Designing a nanobody against an MGMT family protein

An arginine on one of the target's helices stands out at this site, offering a positive charge, a long aliphatic stem and a backbone open to hydrogen bonding. The target is an MGMT family protein from the Patescibacteria group, possibly a single domain of it, and the binder is a nanobody. All structures and binding effects described here are inferred by computation; none is measured.

Target sequence: MRAPTEESYKEGGNLSPFRRLVYRIVAQIPKGRVLTYGAVAARAGAPGAARAVGTAMAQNCYRDVPCHRVVRSDGSVGGYAFGGSRAKAARLRREGILLSCGRVVFSK

Starting nanobody: QVQLQESGGGLVQAGGSLRLSCAASGNINDDYTMGWYRQAPGKEREFVAGIALELTFYADSVKGRFTISRDNAKNTVYLQMNSLKPEDTAVYYCAAALLGGFEDYWGQGTQVTVSS

Predicted structure:
Amino acid sequence: MRAPTEESYKEGGNLSPFRRLVYRIVAQIPKGRVLTYGAVAARAGAPGAARAVGTAMAQNCYRDVPCHRVVRSDGSVGGYAFGGSRAKAARLRREGILLSCGRVVFSK
Amino acid sequence: QVQLQESGGGLVQAGGSLRLSCAASGNINDDYTMGWYRQAPGKEREFVAGIALELTFYADSVKGRFTISRDNAKNTVYLQMNSLKPEDTAVYYCAAALLGGFEDYWGQGTQVTVSS
Repeated sequence: MRAPTEESYKEGGNLSPFRRLVYRIVAQIPKGRVLTYGAVAARAGAPGAARAVGTAMAQNCYRDVPCHRVVRSDGSVGGYAFGGSRAKAARLRREGILLSCGRVVFSK
Repeated sequence: QVQLQESGGGLVQAGGSLRLSCAASGNINDDYTMGWYRQAPGKEREFVAGIALELTFYADSVKGRFTISRDNAKNTVYLQMNSLKPEDTAVYYCAAALLGGFEDYWGQGTQVTVSS
């Protein structure tokens, strides 16, 4: 489990342009909403890059990047850099996301 | 709300070139990711090229032949298509997505036909 940093992603010196863009997109996801890894990839200009988005989420060390708001297209929550999938699900529930059998319920 | 209008499609012989344009309503240069997609008859719509800020991405099938670019002054995105093949025949769609948004915007499409 990675120790989170106090630093904002905006000030991260070692971020590739792609990863900085992904973190910028994810930082704009509001509480109570989610995007899929594919949707984040599409907004980063590379809709086939869902795996690279997943890597960016898994390696996130920034508290101002809400990587818990990025989920799989089937609603499964996946991994979470700040405490694993259970912590991710708990954060989503606190934010008002409906989960059924451990999966996010997407609205219509 | 963003409205997109493609132009520049048409009939071209294999090996030829076309430049597609996508004119957008409003200012899309700093806030939107732009992309080109295509759909051939009987096939699923597929990604062709994307531009987000300074980053560009291409499908393997068009890499080296197609170039996406953005003109901030004209609020327009282009797709330069060189060395066209009959397999490039499709309706080409421009798409826009706000970096922090949840809506995708699509143009009406422009037909590209490449004859052998």

Numbering runs sequentially along each chain, without an antibody scheme. The arginine is the target's Arg43, approached by the binder's CDR1 and CDR3. CDR2 lies over the target's Phe18, Leu21 and Ala44, while the framework meets target Pro47. Each round makes one replacement in the binder and compares it with the template, the best design so far.

Round 1. D104I, in CDR3, comes out far behind in the prediction. The binder's Asp104 forms a salt bridge with target Arg43, whereas the isoleucine variant cannot be placed reliably on the target. Losing the negative charge opposite the arginine is the likely cost.

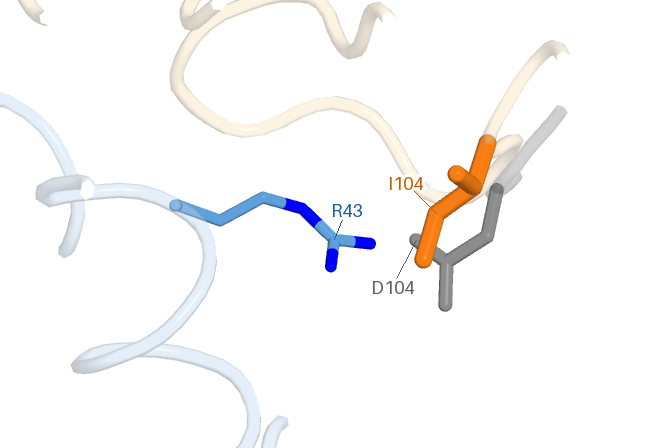
D104I beside target Arg43, with the old side chain gray, the new one orange and target residues blue. Dashes in these pictures mark polar contacts in a single prediction; a bond that most other predictions lack is treated as absent in the text.

Round 2. With F102L, predicted affinity decreases sharply. Phe102 of CDR3 rests against the target's Pro30, Arg33 and Leu35, and its backbone hydrogen-bonds to Arg43. Leucine yields no dependable binding geometry. It is still hydrophobic, but may lack the reach and flat face needed to cover this patch.

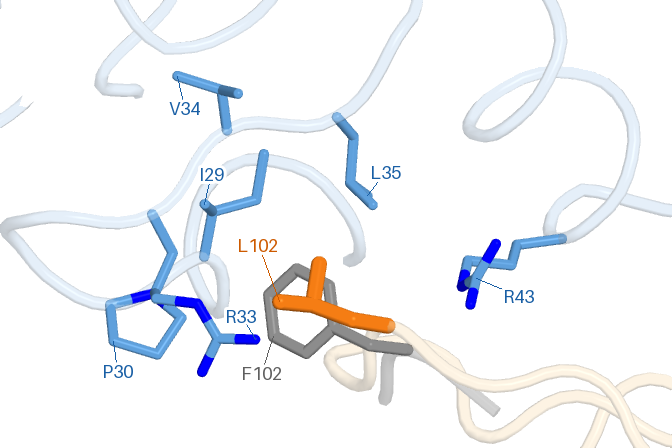
F102L with target Pro30, Arg33, Leu35 and Arg43.

Round 3. L99F, also in CDR3, is a better predicted binder. Leu99 touches target Leu21 and Ile25; phenylalanine keeps both and adds Arg24 and Gln28, suggesting that the ring covers more of this helix face. Elsewhere, binder Asp31 gains a hydrogen bond to Gln28, and binder Ala52 and Leu53 reach Leu21 and Arg24, respectively, although Phe102 loses its backbone bond to Arg43. This design becomes the template.

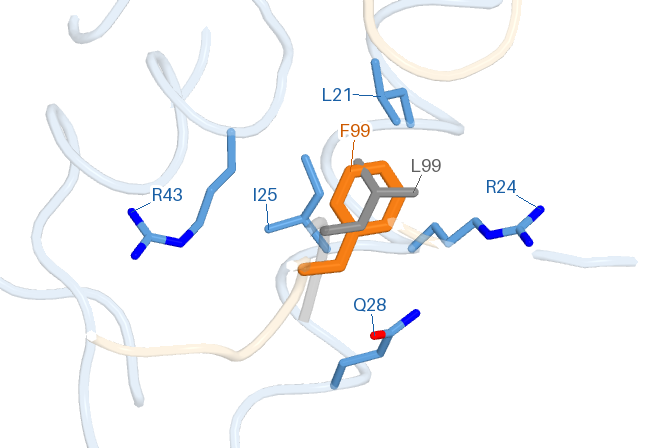
L99F with target Leu21, Arg24, Ile25 and Gln28.

Round 4. A52I, in CDR2, falls far behind in the prediction. The small Ala52 sits against target Leu21 and Ala44. With isoleucine the complex is too uncertain to interpret, perhaps because a branched side chain cannot fit where a methyl group already makes contact.

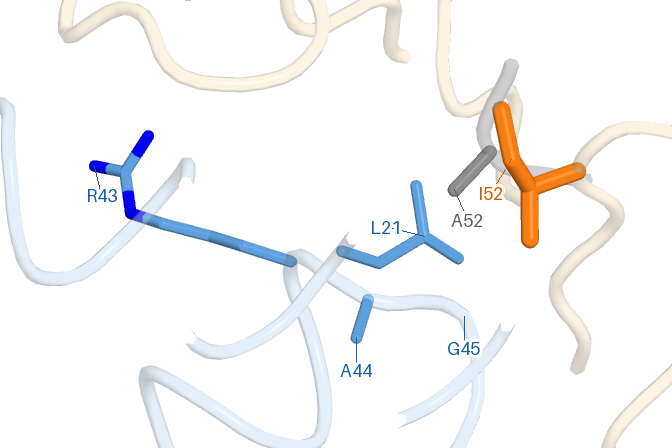
A52I with target Leu21, Ala44 and Gly45.

Round 5. Predicted affinity decreases greatly with G100D. Gly100 of CDR3 only grazes target Gln28 and Pro30, yet the aspartate variant finds no convincing placement. So little contact does not explain the loss; the loop may need glycine's backbone freedom.

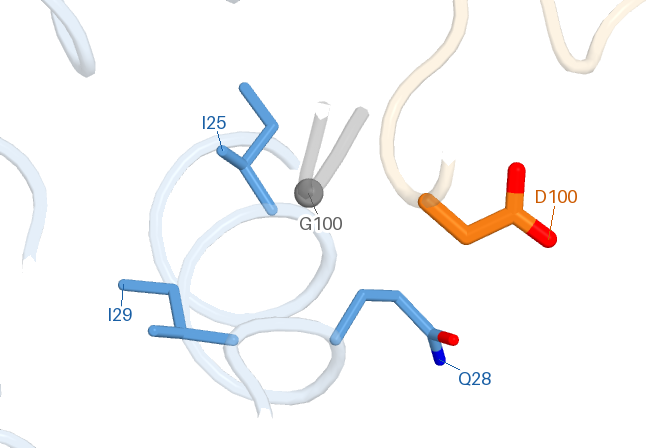
G100D near target Ile25, Gln28 and Ile29.

Round 6. T33E makes a much poorer predicted binder. Thr33 of CDR1 leans on target Arg43 and hydrogen-bonds to its backbone, while glutamate leaves the binding mode unresolved. An acid near an arginine sounds attractive, but this position addresses the backbone, which probably suits a short hydroxyl side chain better.

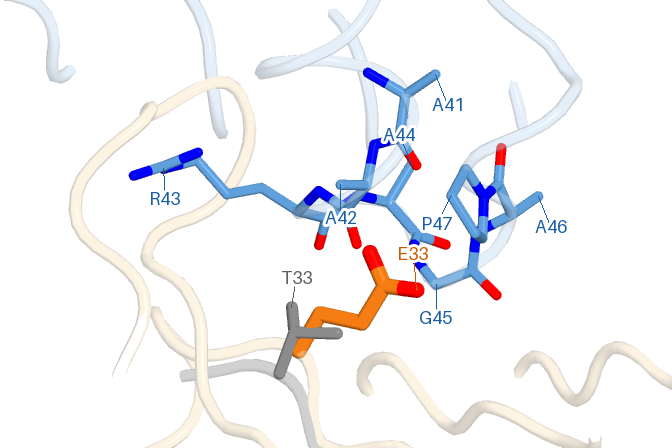
T33E laid onto the earlier design's pose, with target Ala42, Arg43 and Ala44.

Round 7. G101Y, in CDR3, comes out well behind in the prediction, by a large margin. The backbone of Gly101 hydrogen-bonds to target Arg43, and no trustworthy arrangement emerges with tyrosine. A bulky ring may crowd the loop or alter the shape that presents this bond.

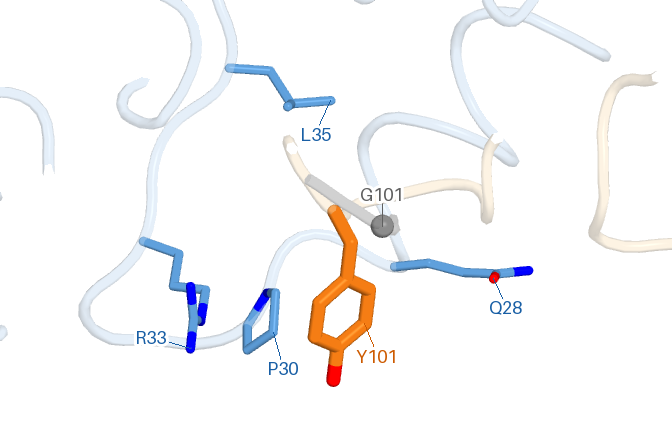
G101Y with target Gln28, Pro30, Arg33 and Leu35.

Round 8. L53N brings a steep decrease in predicted affinity. Leu53 of CDR2 lies against target Leu21 and Arg24, but the asparagine variant has no reliable docking position. A polar amide is presumably a weak substitute against a leucine and the aliphatic stem of an arginine.

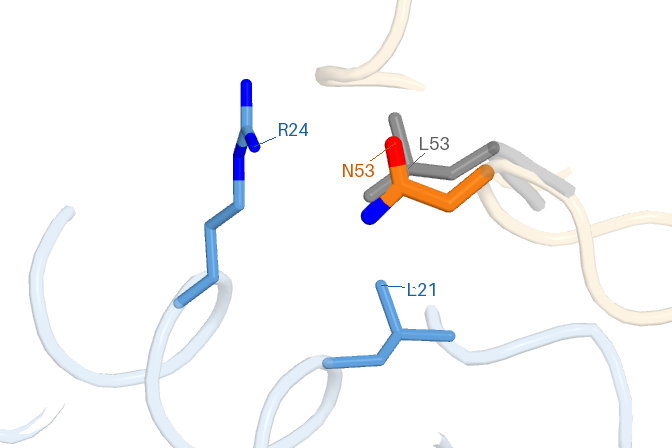
L53N laid onto the earlier design's pose, with target Leu21 and Arg24.

Round 9. F57N leaves predicted affinity essentially unchanged. Phe57 of CDR2 covers target Phe18, Gly45 and Ala46; asparagine touches only Gly45, but hydrogen-bonds to its backbone. Binder Tyr37 also loses target Pro47, and binder Leu55 loses Phe18. The new bond may offset the lost packing, and the template keeps Phe57.

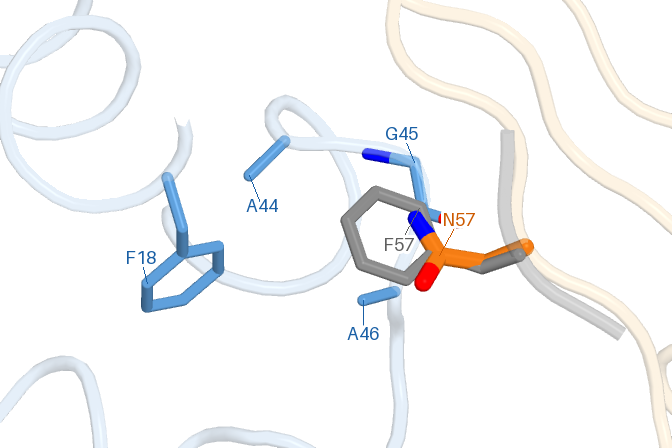
F57N with target Phe18, Gly45 and Ala46.

Round 10. L53H is a far poorer predicted binder. Leucine's contacts with target Leu21 and Arg24 again give way to an uncertain complex. Histidine and asparagine differ in size and shape but are both polar, which suggests a need for nonpolar surface here.

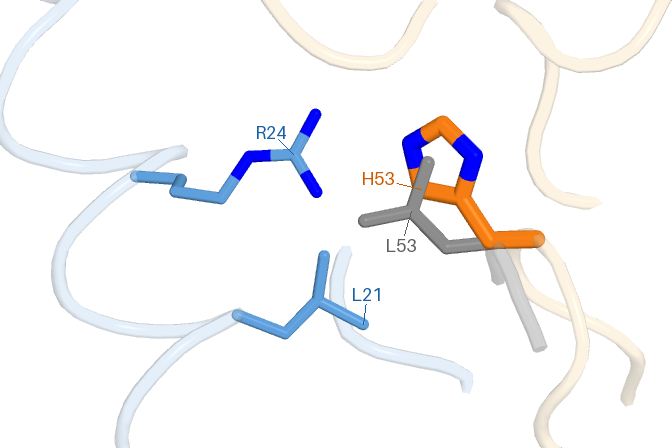
L53H with target Leu21 and Arg24.

Round 11. A97M, in CDR3, comes out ahead in the prediction. Ala97 touches only target Arg43, while methionine keeps that contact and extends to Ala42. Its flexible, nonpolar chain plausibly fills space that alanine leaves empty. The template now carries both L99F and A97M.

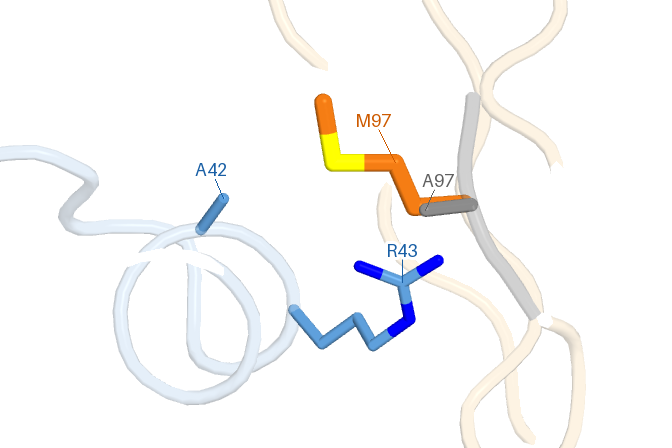
A97M with target Ala42 and Arg43.

Round 12. For D104Y, predicted affinity decreases heavily. The salt bridge to target Arg43 disappears, and tyrosine makes no lasting contact in its place. Binder Phe99 gains a backbone hydrogen bond to Arg43, but Ala52 and Met97 lose target Ala44 and Ala42, respectively. As with isoleucine, the missing charge is the simplest explanation.

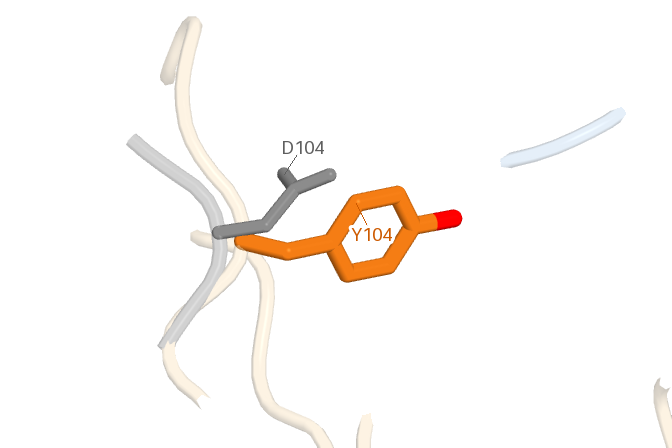
D104Y, with the old binder laid onto the new pose and no target residue close enough to be drawn.

Round 13. G100R ends up far behind in the prediction. Glycine makes only glancing contact with target Gln28, and the arginine variant cannot be positioned with confidence. Since both charges fare badly, the problem may be having a side chain at this point in the loop.

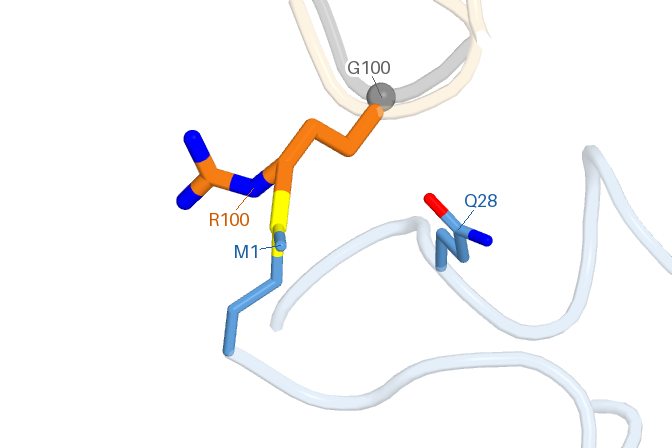
G100R with target Met1 and Gln28.

Round 14. L55D gives a much poorer predicted binder. Leu55 of CDR2 nestles against the target's Pro17, Phe18 and Leu21, whereas aspartate produces no credible complex. This nonpolar patch offers a carboxylate little to compensate for shedding its water.

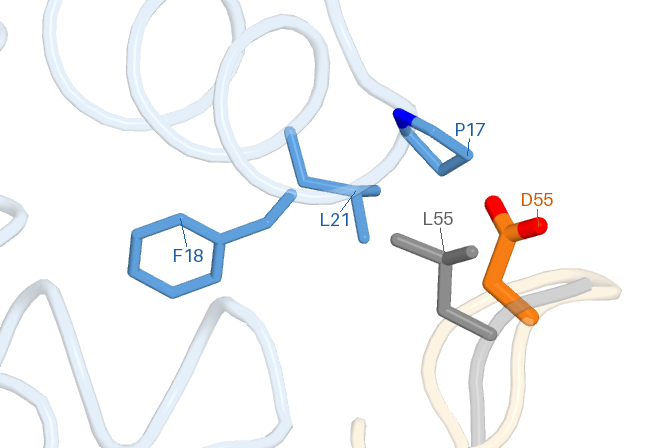
L55D with target Pro17, Phe18 and Leu21.

Round 15. T33L causes a large decrease in predicted affinity. Leucine still touches target Arg43 but cannot make threonine's hydrogen bond to its backbone. CDR2 contacts also shift: Ala52 loses target Ala44, Leu53 loses Leu21, and Phe57 trades Phe18 for Leu21. Together with T33E, this suggests that threonine's small size and hydroxyl group both matter.

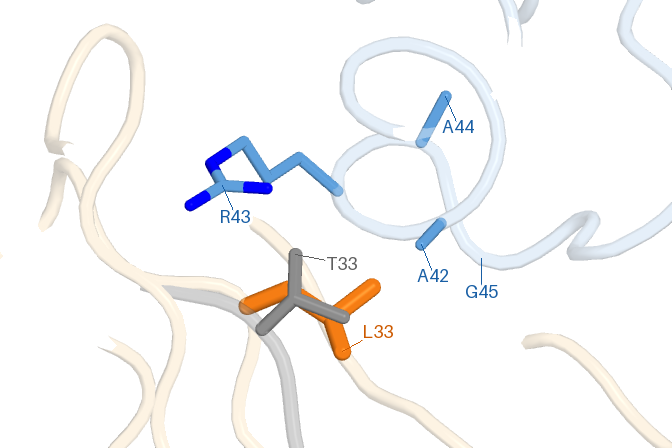
T33L with target Ala42, Arg43 and Ala44.

Round 16. F57E lands far behind in the prediction. Of phenylalanine's contacts with target Phe18, Gly45 and Ala46, glutamate retains only Ala46. Unlike asparagine, it makes no compensating bond to the Gly45 backbone, and its charge probably suits this uncharged surface poorly.

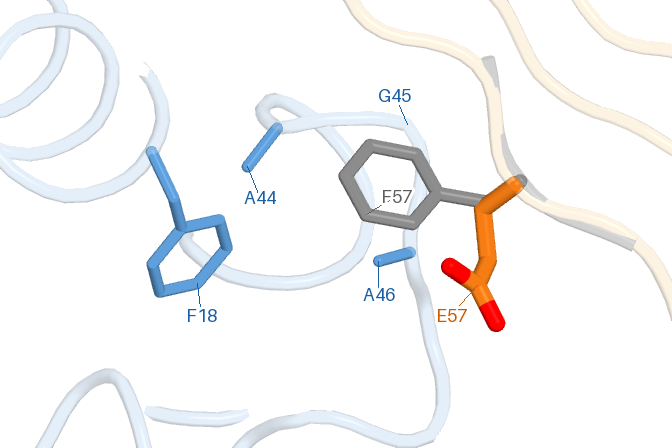
F57E with target Phe18, Gly45 and Ala46.

Round 17. G50S, in CDR2, is a poorer predicted binder. Gly50 only brushes target Gly45; serine presses against it and hydrogen-bonds to its backbone, but binder Ala52 loses target Ala44. The added side chain may nudge CDR2 out of place, so an extra hydrogen bond need not be a net gain.

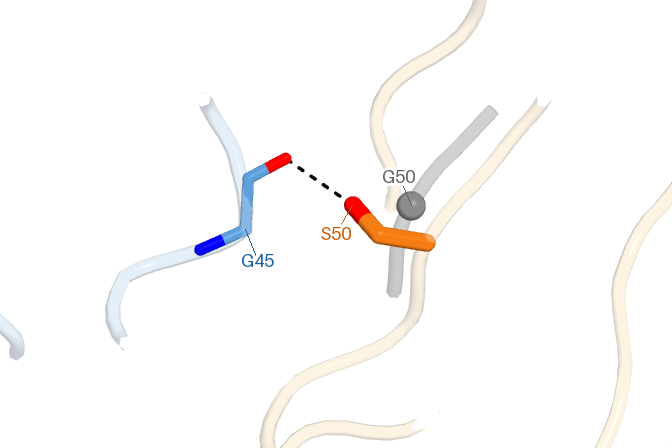
G50S beside target Gly45.

Round 18. With F102W, predicted affinity decreases by a wide margin. Phenylalanine spans target Pro30, Arg33 and Leu35, but tryptophan keeps only Arg33. With both the smaller leucine and the larger tryptophan faring badly, this patch appears to select for shape as well as hydrophobicity.

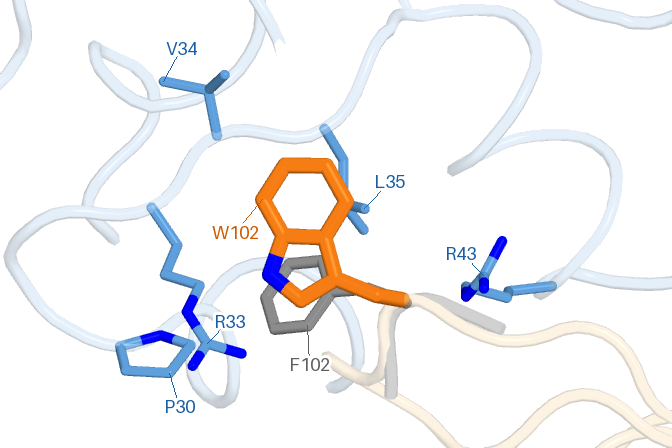
F102W with target Pro30, Arg33 and Leu35.

Round 19. G101E comes out behind in the prediction. Glutamate preserves glycine's backbone hydrogen bond to target Arg43 but adds no contact, and neighboring Phe102 loses target Pro30. As with tyrosine, though less severely, a side chain here seems to disturb CDR3.

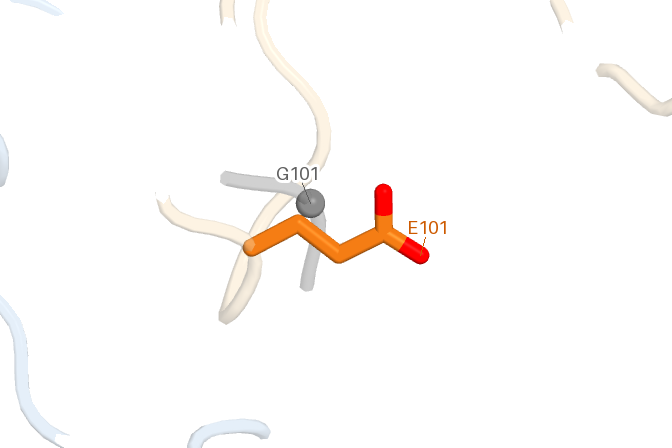
G101E, with no target residue close enough to be drawn.

The best design overall is the round 11 template, carrying L99F and A97M. It is a far better predicted binder than the start, although its interface is modelled with only moderate confidence. That model also shows a salt bridge from binder Asp31 to target Arg24 and a hydrogen bond from the backbone of binder Leu98 to Arg43.

Final nanobody: QVQLQESGGGLVQAGGSLRLSCAASGNINDDYTMGWYRQAPGKEREFVAGIALELTFYADSVKGRFTISRDNAKNTVYLQMNSLKPEDTAVYYCAAMLFGGFEDYWGQGTQVTVSS

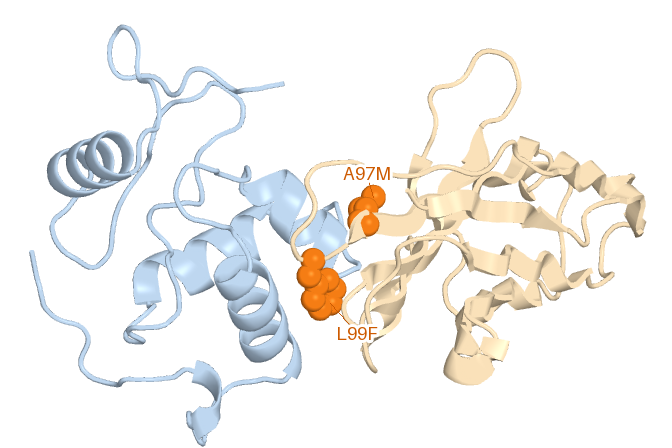
The whole final complex, with the target pale blue, the binder pale orange and side chains that differ from the start as orange spheres.

What does this target want? The predictions favor surrounding its Arg43 with complementary binder groups: Asp104 for the charge, Thr33 for the backbone, Met97 for nonpolar contact extending to target Ala42, and CDR3 backbone hydrogen bonds. They also favor phenylalanine at binder position 99, across the target's Leu21 to Gln28 helix face, and at 102, against target Pro30, Arg33 and Leu35. Binder positions 53 and 55 do best with leucine, while 57 accepts phenylalanine or a hydrogen-bonding asparagine.

The predictions argue against removing the charge at binder position 104, resizing the side chain at 102, lengthening it at 33, making 53 polar, or placing acids at 55 and 57. They favor keeping the binder's Gly50, Ala52, Gly100 and Gly101 small, and adding bulk where it reaches new target surface while preserving the existing fit.